The target is the bacterial hydrogenase maturation factor HypA.

Target sequence: MHEMSITRSIVETVEKEMDRAELTRLDKVRIRVGELTAVEPDVLRFCFETTIKGTRLEGAALDIEEVPLTGRCKDCGNSFRITAFESLCPKCKCTRIERTGGTELDIQSIEAY

Starting antibody Fv, numbered sequentially along its heavy (H:) and light (L:) chains: VH: DVQLQESGPSLVKPSQTLSLTCSVTGDKKIIPFWSWIRKFPGNRLEYMGYVNLWGSTYYNPSLKSRISITRDTSKNQYYLDLNSVTTEDTATYYCANNDLDYWGQGTLVTVSA VL: DIVLTQSPATLSVTPGNSVSLSCRASQSIVPFLHWYQQKSHESPRLLIKYASQLESGIPSRFSGSGSGTDFTLSINSVETEDFGMYFCQQSLDDPFTFGGGTKLEIK

Folding the sequences together gives this model.
Amino acid sequence: MHEMSITRSIVETVEKEMDRAELTRLDKVRIRVGELTAVEPDVLRFCFETTIKGTRLEGAALDIEEVPLTGRCKDCGNSFRITAFESLCPKCKCTRIERTGGTELDIQSIEAY
Amino acid sequence: DVQLQESGPSLVKPSQTLSLTCSVTGDKKIIPFWSWIRKFPGNRLEYMGYVNLWGSTYYNPSLKSRISITRDTSKNQYYLDLNSVTTEDTATYYCANNDLDYWGQGTLVTVSA
Amino acid sequence: DIVLTQSPATLSVTPGNSVSLSCRASQSIVPFLHWYQQKSHESPRLLIKYASQLESGIPSRFSGSGSGTDFTLSINSVETEDFGMYFCQQSLDDPFTFGGGTKLEIK
Repeated sequence: MHEMSITRSIVETVEKEMDRAELTRLDKVRIRVGELTAVEPDVLRFCFETTIKGTRLEGAALDIEEVPLTGRCKDCGNSFRITAFESLCPKCKCTRIERTGGTELDIQSIEAY
Repeated sequence: DVQLQESGPSLVKPSQTLSLTCSVTGDKKIIPFWSWIRKFPGNRLEYMGYVNLWGSTYYNPSLKSRISITRDTSKNQYYLDLNSVTTEDTATYYCANNDLDYWGQGTLVTVSA
Repeated sequence: DIVLTQSPATLSVTPGNSVSLSCRASQSIVPFLHWYQQKSHESPRLLIKYASQLESGIPSRFSGSGSGTDFTLSINSVETEDFGMYFCQQSLDDPFTFGGGTKLEIK
């Protein structure tokens, strides 16, 4: 539900980086969005498109990499996707799971001139 | 499922600080945004603000100088402080997650001399 | 702030009939409009998110529609458990704002 707040932060950061590098045209922003952020990618894309309309950024693409909630078994080393019903390693049934992905919310790159 | 429970005083005197706690129990689903909402007599709802997983806050401008929202991740608790209360702050206070689909039961706080 | 105006303030209906509740925004907010039900002594319950998306566990007799500034919550064949307050909420701009509510009551 906070996709507009996230979008405003992305745009502000991108514009700041473009100004520092003396760039004037934005083609693409690449971001990572973890499953635990509960961000809806289609809503985030709409927010971005709406926010950049009528600005110098108009026409830029937002490229979203969705990062699943993942874990690694501390006992057997098996890597797997964590779901709401699975708190056990699917291979060895242990409960010692290290979370390895799913909390990401960051800008990976911008493509600007 | 995640369960949210508000706790704190039911009566606060004018000019004092209203302090509430939101305790989270149930499934180990990580919630990236924690919100406070209040409902005044007469059914008016007001979004007060949030704290997120990364430590950033947003405060409604109507409350900006009086409100503080904090968290203690080790206790799975979130806090509201509202300074310098008046009788106009009498309301039922709710904590909720980022999508506003999990709400606490609410706690009525009366501000009276 | 974005103002949400709900109408009517009170809607009386006989169970089994269908109703529509209105929410109007002071500016275009589509699709950032959500609907909640609140019964007496209960917390708000999310029914519809993003104007038309039915929340998991909500009966299919509830539906949402709208565009631009005008939004509608529809309840087909109202049941006795549906009586209570209904609120709309926008998430386009900070702060989030709520409508004044519509009370759905038995006729």

However plausible, the structures and binding effects described here are predictions, not measurements.

## Variant 1

In the starting design, our reference, H:Trp54 lies against target Thr37 and Leu105, and H:Leu100 against target Met1. How do H:Trp54 to Pro and H:Leu100 to Ile affect affinity?

Result: Predicted affinity decreases, and no reliable pose emerges. Proline probably cannot replace the broad indole surface, though either edit could be responsible.

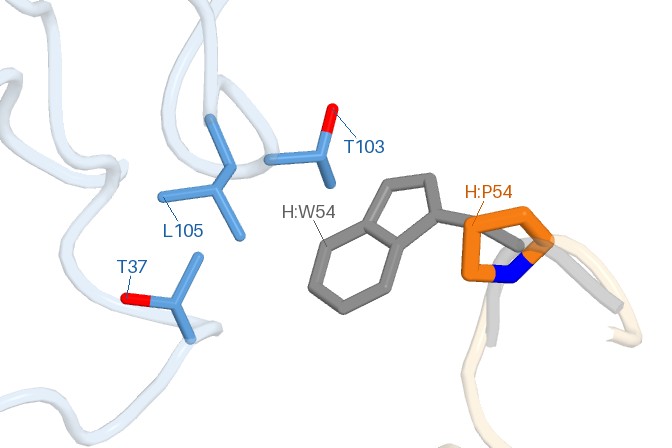
H:Trp54 to Pro, overlaid on the reference pose near target Thr37, Thr103 and Leu105, with the old side chain gray, the new orange and the target blue. These views use one predicted model apiece and draw its polar contacts as dashes; the text follows the consensus of the predictions, so the two can differ.

## Variant 2

L:Tyr50 in CDR-L2 hydrogen-bonds to target Glu3 and touches Val43, while L:Ser91 in CDR-L3 meets target Met1. Would L:Tyr50 to Phe with L:Ser91 to Tyr bind more weakly or more strongly?

Result: Much more weakly, the prediction says, with no dependable pose. Phenylalanine lacks the hydrogen-bonding hydroxyl, and tyrosine may crowd Met1.

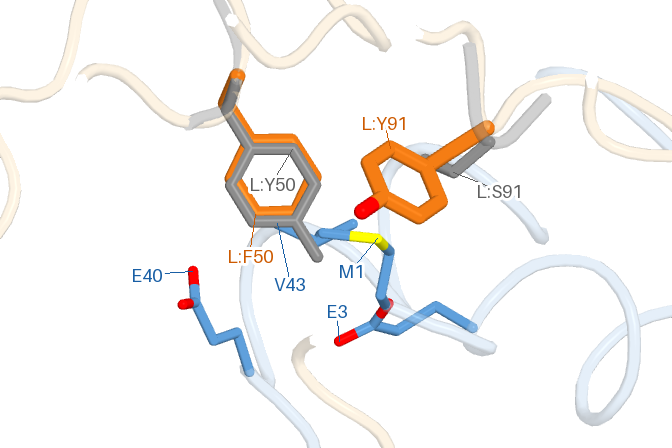
L:Tyr50 to Phe and L:Ser91 to Tyr, overlaid near target Met1, Glu3, Glu40 and Val43.

## Variant 3

Neither H:Lys28 nor L:Gln53 touches the target steadily. Does H:Lys28 to Thr with L:Gln53 to Arg outperform the reference?

Result: Yes, predicted binding improves, and this becomes the reference. L:Arg53 forms a salt bridge with target Glu40, the likeliest benefit, though the edits are not separated and H:Thr28 finds no partner. H:Pro32 gains target Leu36 and Ala38, and L:Lys49 picks up target Met1 as H:Leu100 loses it.

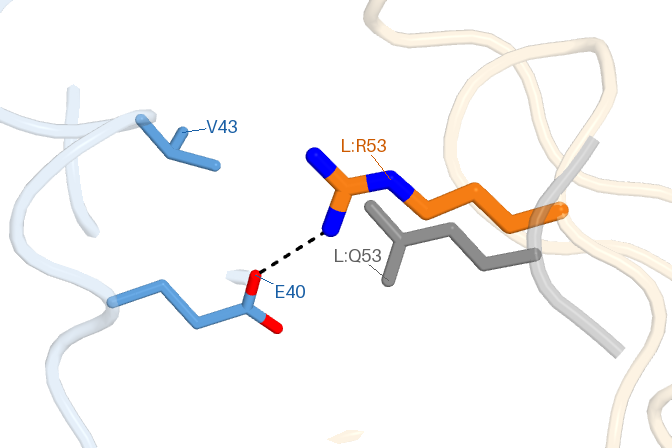
L:Gln53 to Arg, with target Glu40 and Val43.

## Variant 4

H:Pro32 in CDR-H1 rests on target Leu36, Thr37 and Ala38. What does H:Pro32 to Leu do to affinity?

Result: Computed affinity falls. Leucine keeps only Thr37, perhaps because it is too bulky to settle here.

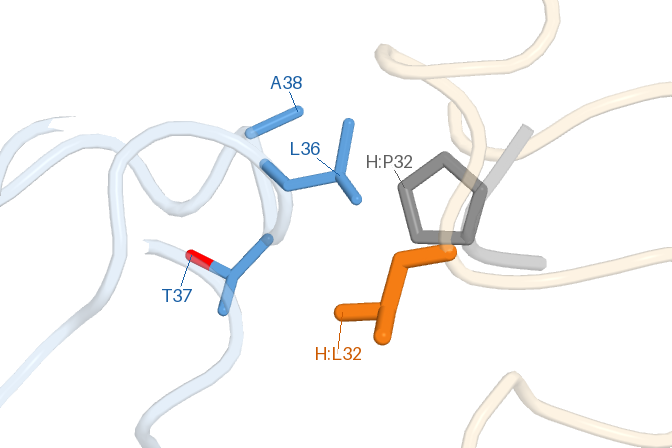
H:Pro32 to Leu, with target Leu36, Thr37 and Ala38.

## Variant 5

H:Phe33 sits against target His2, which H:Ser35 only grazes. Would H:Phe33 to Leu with H:Ser35 to Leu weaken or strengthen binding?

Result: It is predicted to weaken. Neither leucine holds the target, and L:Lys49 loses target Met1. His2 may prefer an aromatic neighbor.

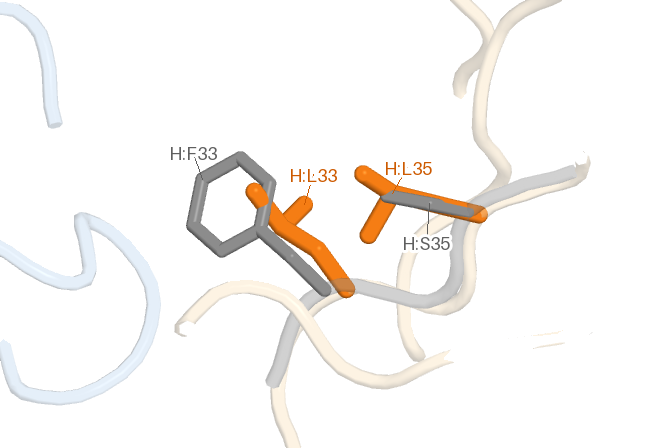
H:Phe33 to Leu and H:Ser35 to Leu, with the old binder overlaid on the new pose and no target residue close enough to draw.

## Variant 6

H:Phe33 contacts target His2, L:Tyr50 target Glu3 and Val43, and L:Ser91 target Met1. Do H:Phe33 to Pro, L:Tyr50 to Ser and L:Ser91 to Asn together beat the reference?

Result: No, predicted binding is far worse, and the pose is uncertain. Stripping aromatic rings from around the target's N-terminus is a plausible cause.

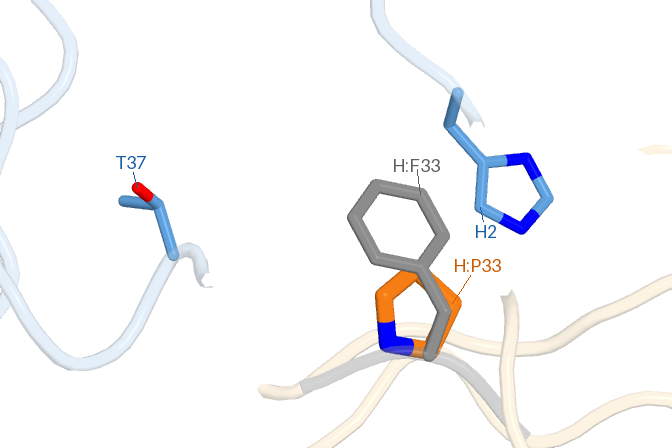
H:Phe33 to Pro, overlaid near target His2 and Thr37.

## Variant 7

L:Tyr50 engages target Glu3 and Val43, and L:Arg53 target Glu40. L:Leu92 touches target Met4, and its backbone hydrogen-bonds to Arg8. How does affinity respond to L:Tyr50 to Gln, L:Arg53 to Gln and L:Leu92 to Ile?

Result: Predicted affinity drops sharply, leaving no trustworthy pose. Glutamine supplies neither ring nor charge. Since the starting design docks with L:Gln53, the other edits probably contribute.

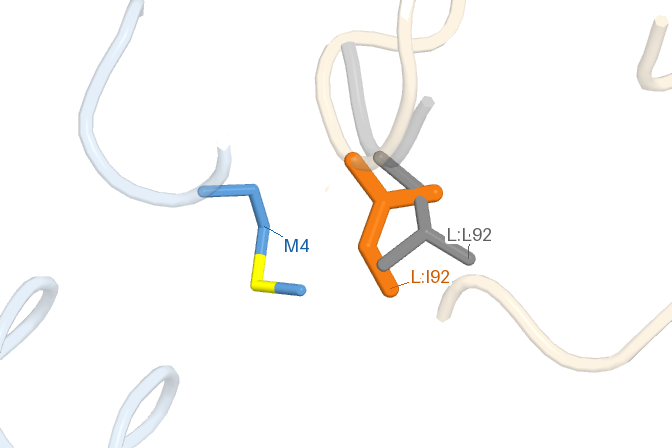
L:Leu92 to Ile, overlaid near target Met4.

## Variant 8

L:Ser91 lies against target Met1. Would L:Ser91 to Tyr alone bind more weakly or more strongly?

Result: Far more weakly in the model, with no convincing pose. There seems to be no room for a ring here, which could by itself explain variant 2.

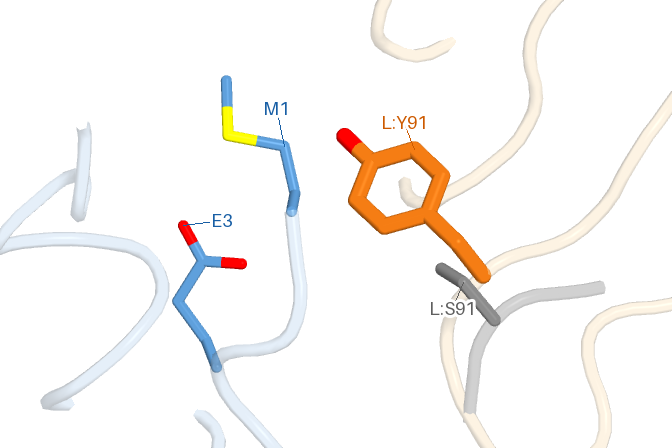
L:Ser91 to Tyr, with target Met1 and Glu3.

## Variant 9

H:Lys29 in CDR-H1 has no lasting target contact. Does H:Lys29 to Ile improve on the reference?

Result: Yes, it is predicted to bind better and becomes the reference. Isoleucine merely brushes target Arg99, so contacts explain little. Removing a positive charge near that arginine may help.

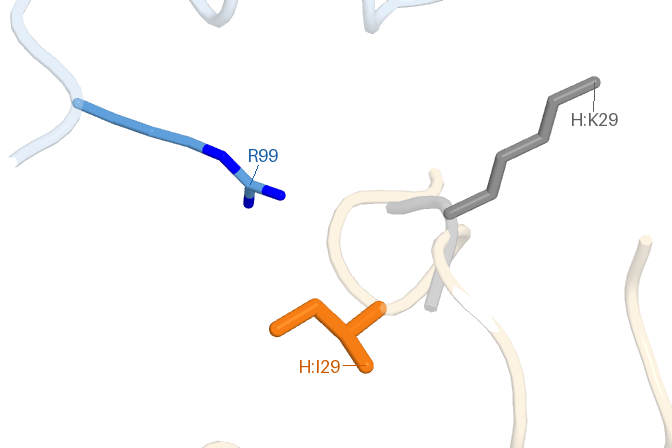
H:Lys29 to Ile near target Arg99, with the old binder overlaid on the new pose.

## Variant 10

L:Asp93 in CDR-L3 forms a salt bridge with target Arg8. What effect does L:Asp93 to Glu have?

Result: None discernible on predicted affinity, so the reference stands. Glutamate keeps the charge but only skims Arg8, suggesting that a tight salt bridge is dispensable.

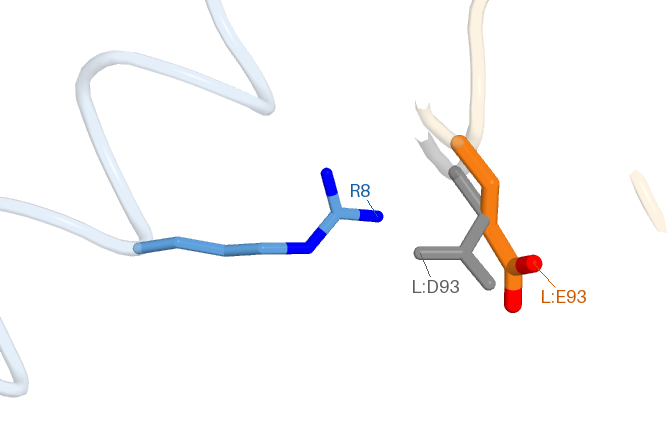
L:Asp93 to Glu, with target Arg8.

## Variant 11

H:Phe33 now touches target His2 and Ile6, while L:Leu92 meets target Met4 and, through its backbone, Arg8. Would H:Phe33 to Tyr with L:Leu92 to Phe weaken or strengthen binding?

Result: It is predicted to strengthen, giving a new reference. H:Tyr33 keeps His2 but not Ile6, L:Phe92 keeps its partners, and L:Asp94 loses a hydrogen bond to target Ser5. These contacts do not explain the gain, although aromatic rings often pack well against methionine.

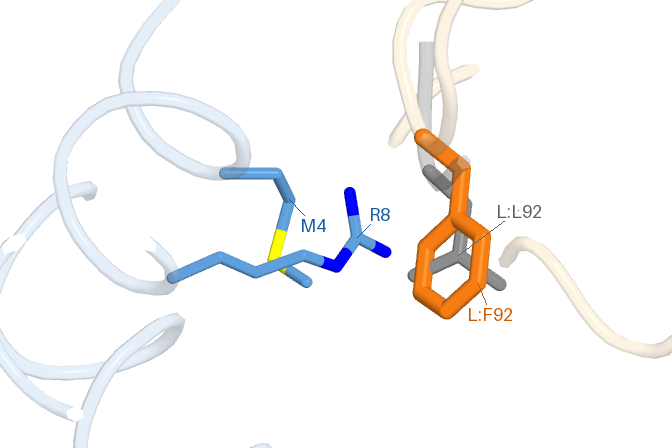
L:Leu92 to Phe, with target Met4 and Arg8.

## Variant 12

In CDR-L3, L:Phe92 contacts target Met4 and Arg8, L:Asp94 grazes target Ser5, and L:Phe96 covers target Met1 and His2. Do L:Phe92 to Thr, L:Asp94 to Tyr and L:Phe96 to Tyr outperform the reference?

Result: No, computed binding is much worse, and no clear pose appears. Threonine may leave Met4 exposed, or either tyrosine may fit poorly.

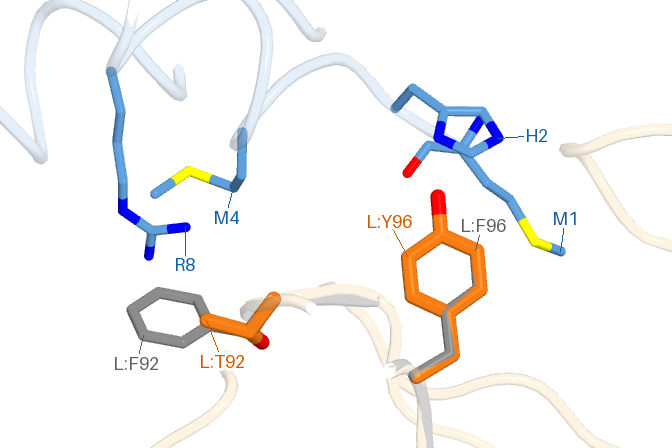
L:Phe92 to Thr and L:Phe96 to Tyr, overlaid near target Met1, His2, Met4 and Arg8.

## Variant 13

L:Val30 lightly touches target Phe46, and L:Phe96 rests on target Met1 and His2. How do L:Val30 to Leu and L:Phe96 to Trp affect affinity?

Result: Predicted affinity is about the same, and neither edit is kept. Both residues retain their contacts, and L:Tyr50 gains a hydrogen bond to the target Met1 backbone. The larger ring apparently fits.

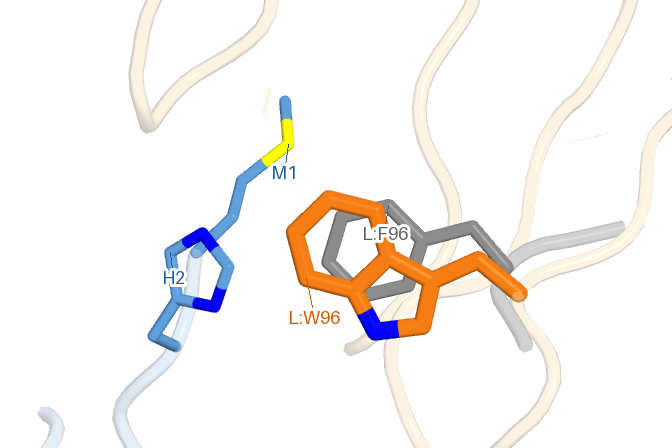
L:Phe96 to Trp, with target Met1 and His2.

## Variant 14

H:Leu53 in CDR-H2 leans on target Thr103. Would H:Leu53 to Tyr bind more weakly or more strongly?

Result: More weakly, by prediction. Tyrosine still meets Thr103, and a close approach of like charges between H:Asp99 and target Glu40 disappears, so the contacts leave the loss unexplained.

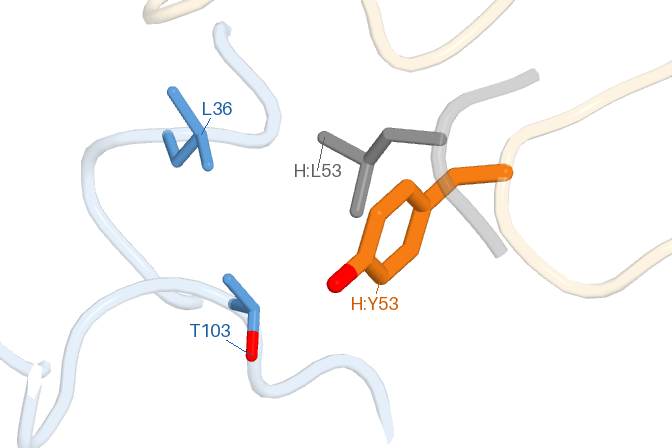
H:Leu53 to Tyr, with target Leu36 and Thr103.

## Variant 15

H:Pro32 now rests on target Thr37 alone. Does H:Pro32 to Ala outperform the reference?

Result: No, they are predicted to bind alike, and proline stays. Alanine keeps Thr37. Set beside the leucine result, this suggests that compactness matters more than proline's rigidity.

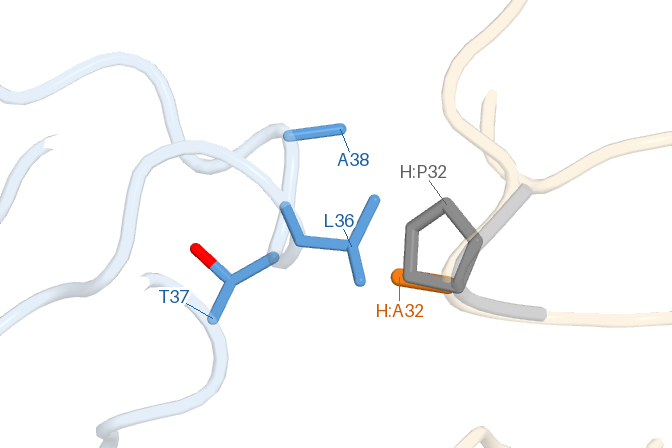
H:Pro32 to Ala, with target Leu36, Thr37 and Ala38.

## Variant 16

H:Ser56 has no steady target contact, L:Pro31 touches target Phe46, and L:Phe96 covers target Met1 and His2. What do H:Ser56 to Asp, L:Pro31 to Ile and L:Phe96 to Trp do to affinity?

Result: Predicted affinity increases, and this becomes the reference. L:Ile31 and L:Trp96 keep those partners, H:Asp56 finds none, and L:Val30 now settles against Phe46. Better hydrophobic cover of Phe46 is a plausible reason, since the tryptophan brought no net gain in variant 13, but no edit is isolated.

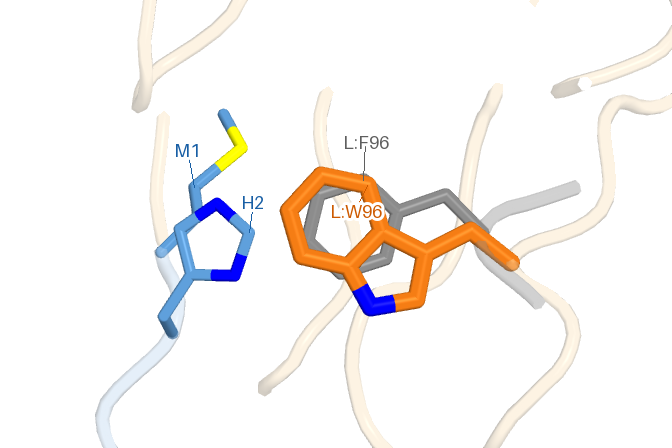
L:Phe96 to Trp, with target Met1 and His2.

## Variant 17

The H:Asn98 backbone hydrogen-bonds to target His2. Framework L:Lys49 touches target Met1 and forms a salt bridge with Glu40, and L:Asp94 brushes target Ser5. Would H:Asn98 to Arg, L:Lys49 to Arg and L:Asp94 to Gly weaken or strengthen binding?

Result: It is predicted to weaken greatly, so the reference stays. H:Arg98 keeps its hydrogen bond and adds target Ala38, and H:Asp99 no longer crowds Glu40. However, L:Arg49 scarcely reaches Met1 or Glu40, and L:Gly94 loses Ser5. The loosened hold at position 49 may be the main cost.

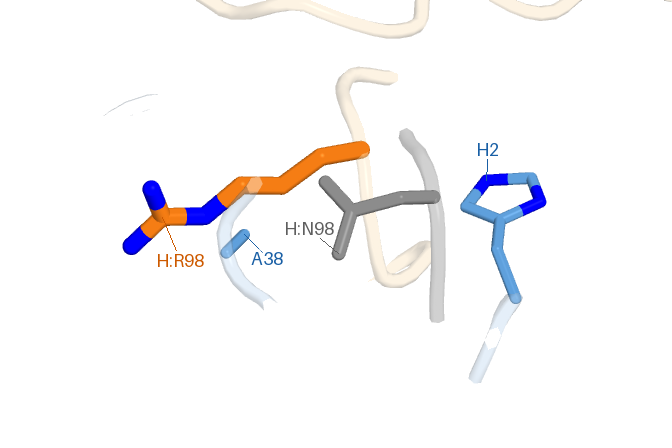
H:Asn98 to Arg, with target His2 and Ala38.

## What HypA wants from a binder

Variant 16 is the best design, with a confidently modelled interface and far better predicted binding than the start. It carries H:Thr28, H:Ile29, H:Tyr33, H:Asp56, L:Ile31, L:Arg53, L:Phe92 and L:Trp96.

Final sequence: VH: DVQLQESGPSLVKPSQTLSLTCSVTGDTIIIPYWSWIRKFPGNRLEYMGYVNLWGDTYYNPSLKSRISITRDTSKNQYYLDLNSVTTEDTATYYCANNDLDYWGQGTLVTVSA VL: DIVLTQSPATLSVTPGNSVSLSCRASQSIVIFLHWYQQKSHESPRLLIKYASRLESGIPSRFSGSGSGTDFTLSINSVETEDFGMYFCQQSFDDPWTFGGGTKLEIK

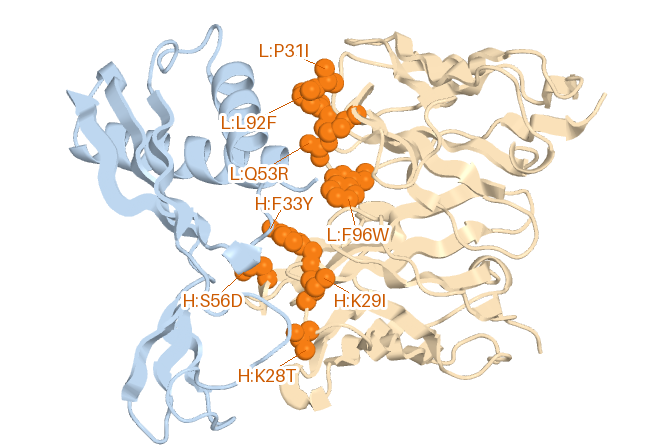
The whole final complex, with the target pale blue, the binder pale orange and side chains that differ from the start as orange spheres.

The predictions favor a snug, aromatic enclosure for target Met1 and His2, using H:Tyr33, H:Tyr50 and Phe or Trp at L:96, with a small serine at L:91 and hydrogen bonds from H:Asn98 and H:Asp99. They favor hydrophobic cover for target Met4 and Phe46 from L:Val30, L:Ile31, L:Phe32 and L:Phe92. Target Thr37 appears to suit H:Trp54 and a compact residue at H:32.

Among polar contacts, they favor L:Lys49 and L:Arg53 facing target Glu40, and L:Tyr50 beside target Glu3. Either acid serves at L:93, near target Arg8.

The clearest things to avoid are tyrosine at L:91 or H:53, leucine at H:32, and lysine rather than isoleucine at H:29. Replacing L:Tyr50 or L:Lys49, or removing the ring at H:33, H:54 or L:92, also goes with weaker predicted binding, though always alongside other edits.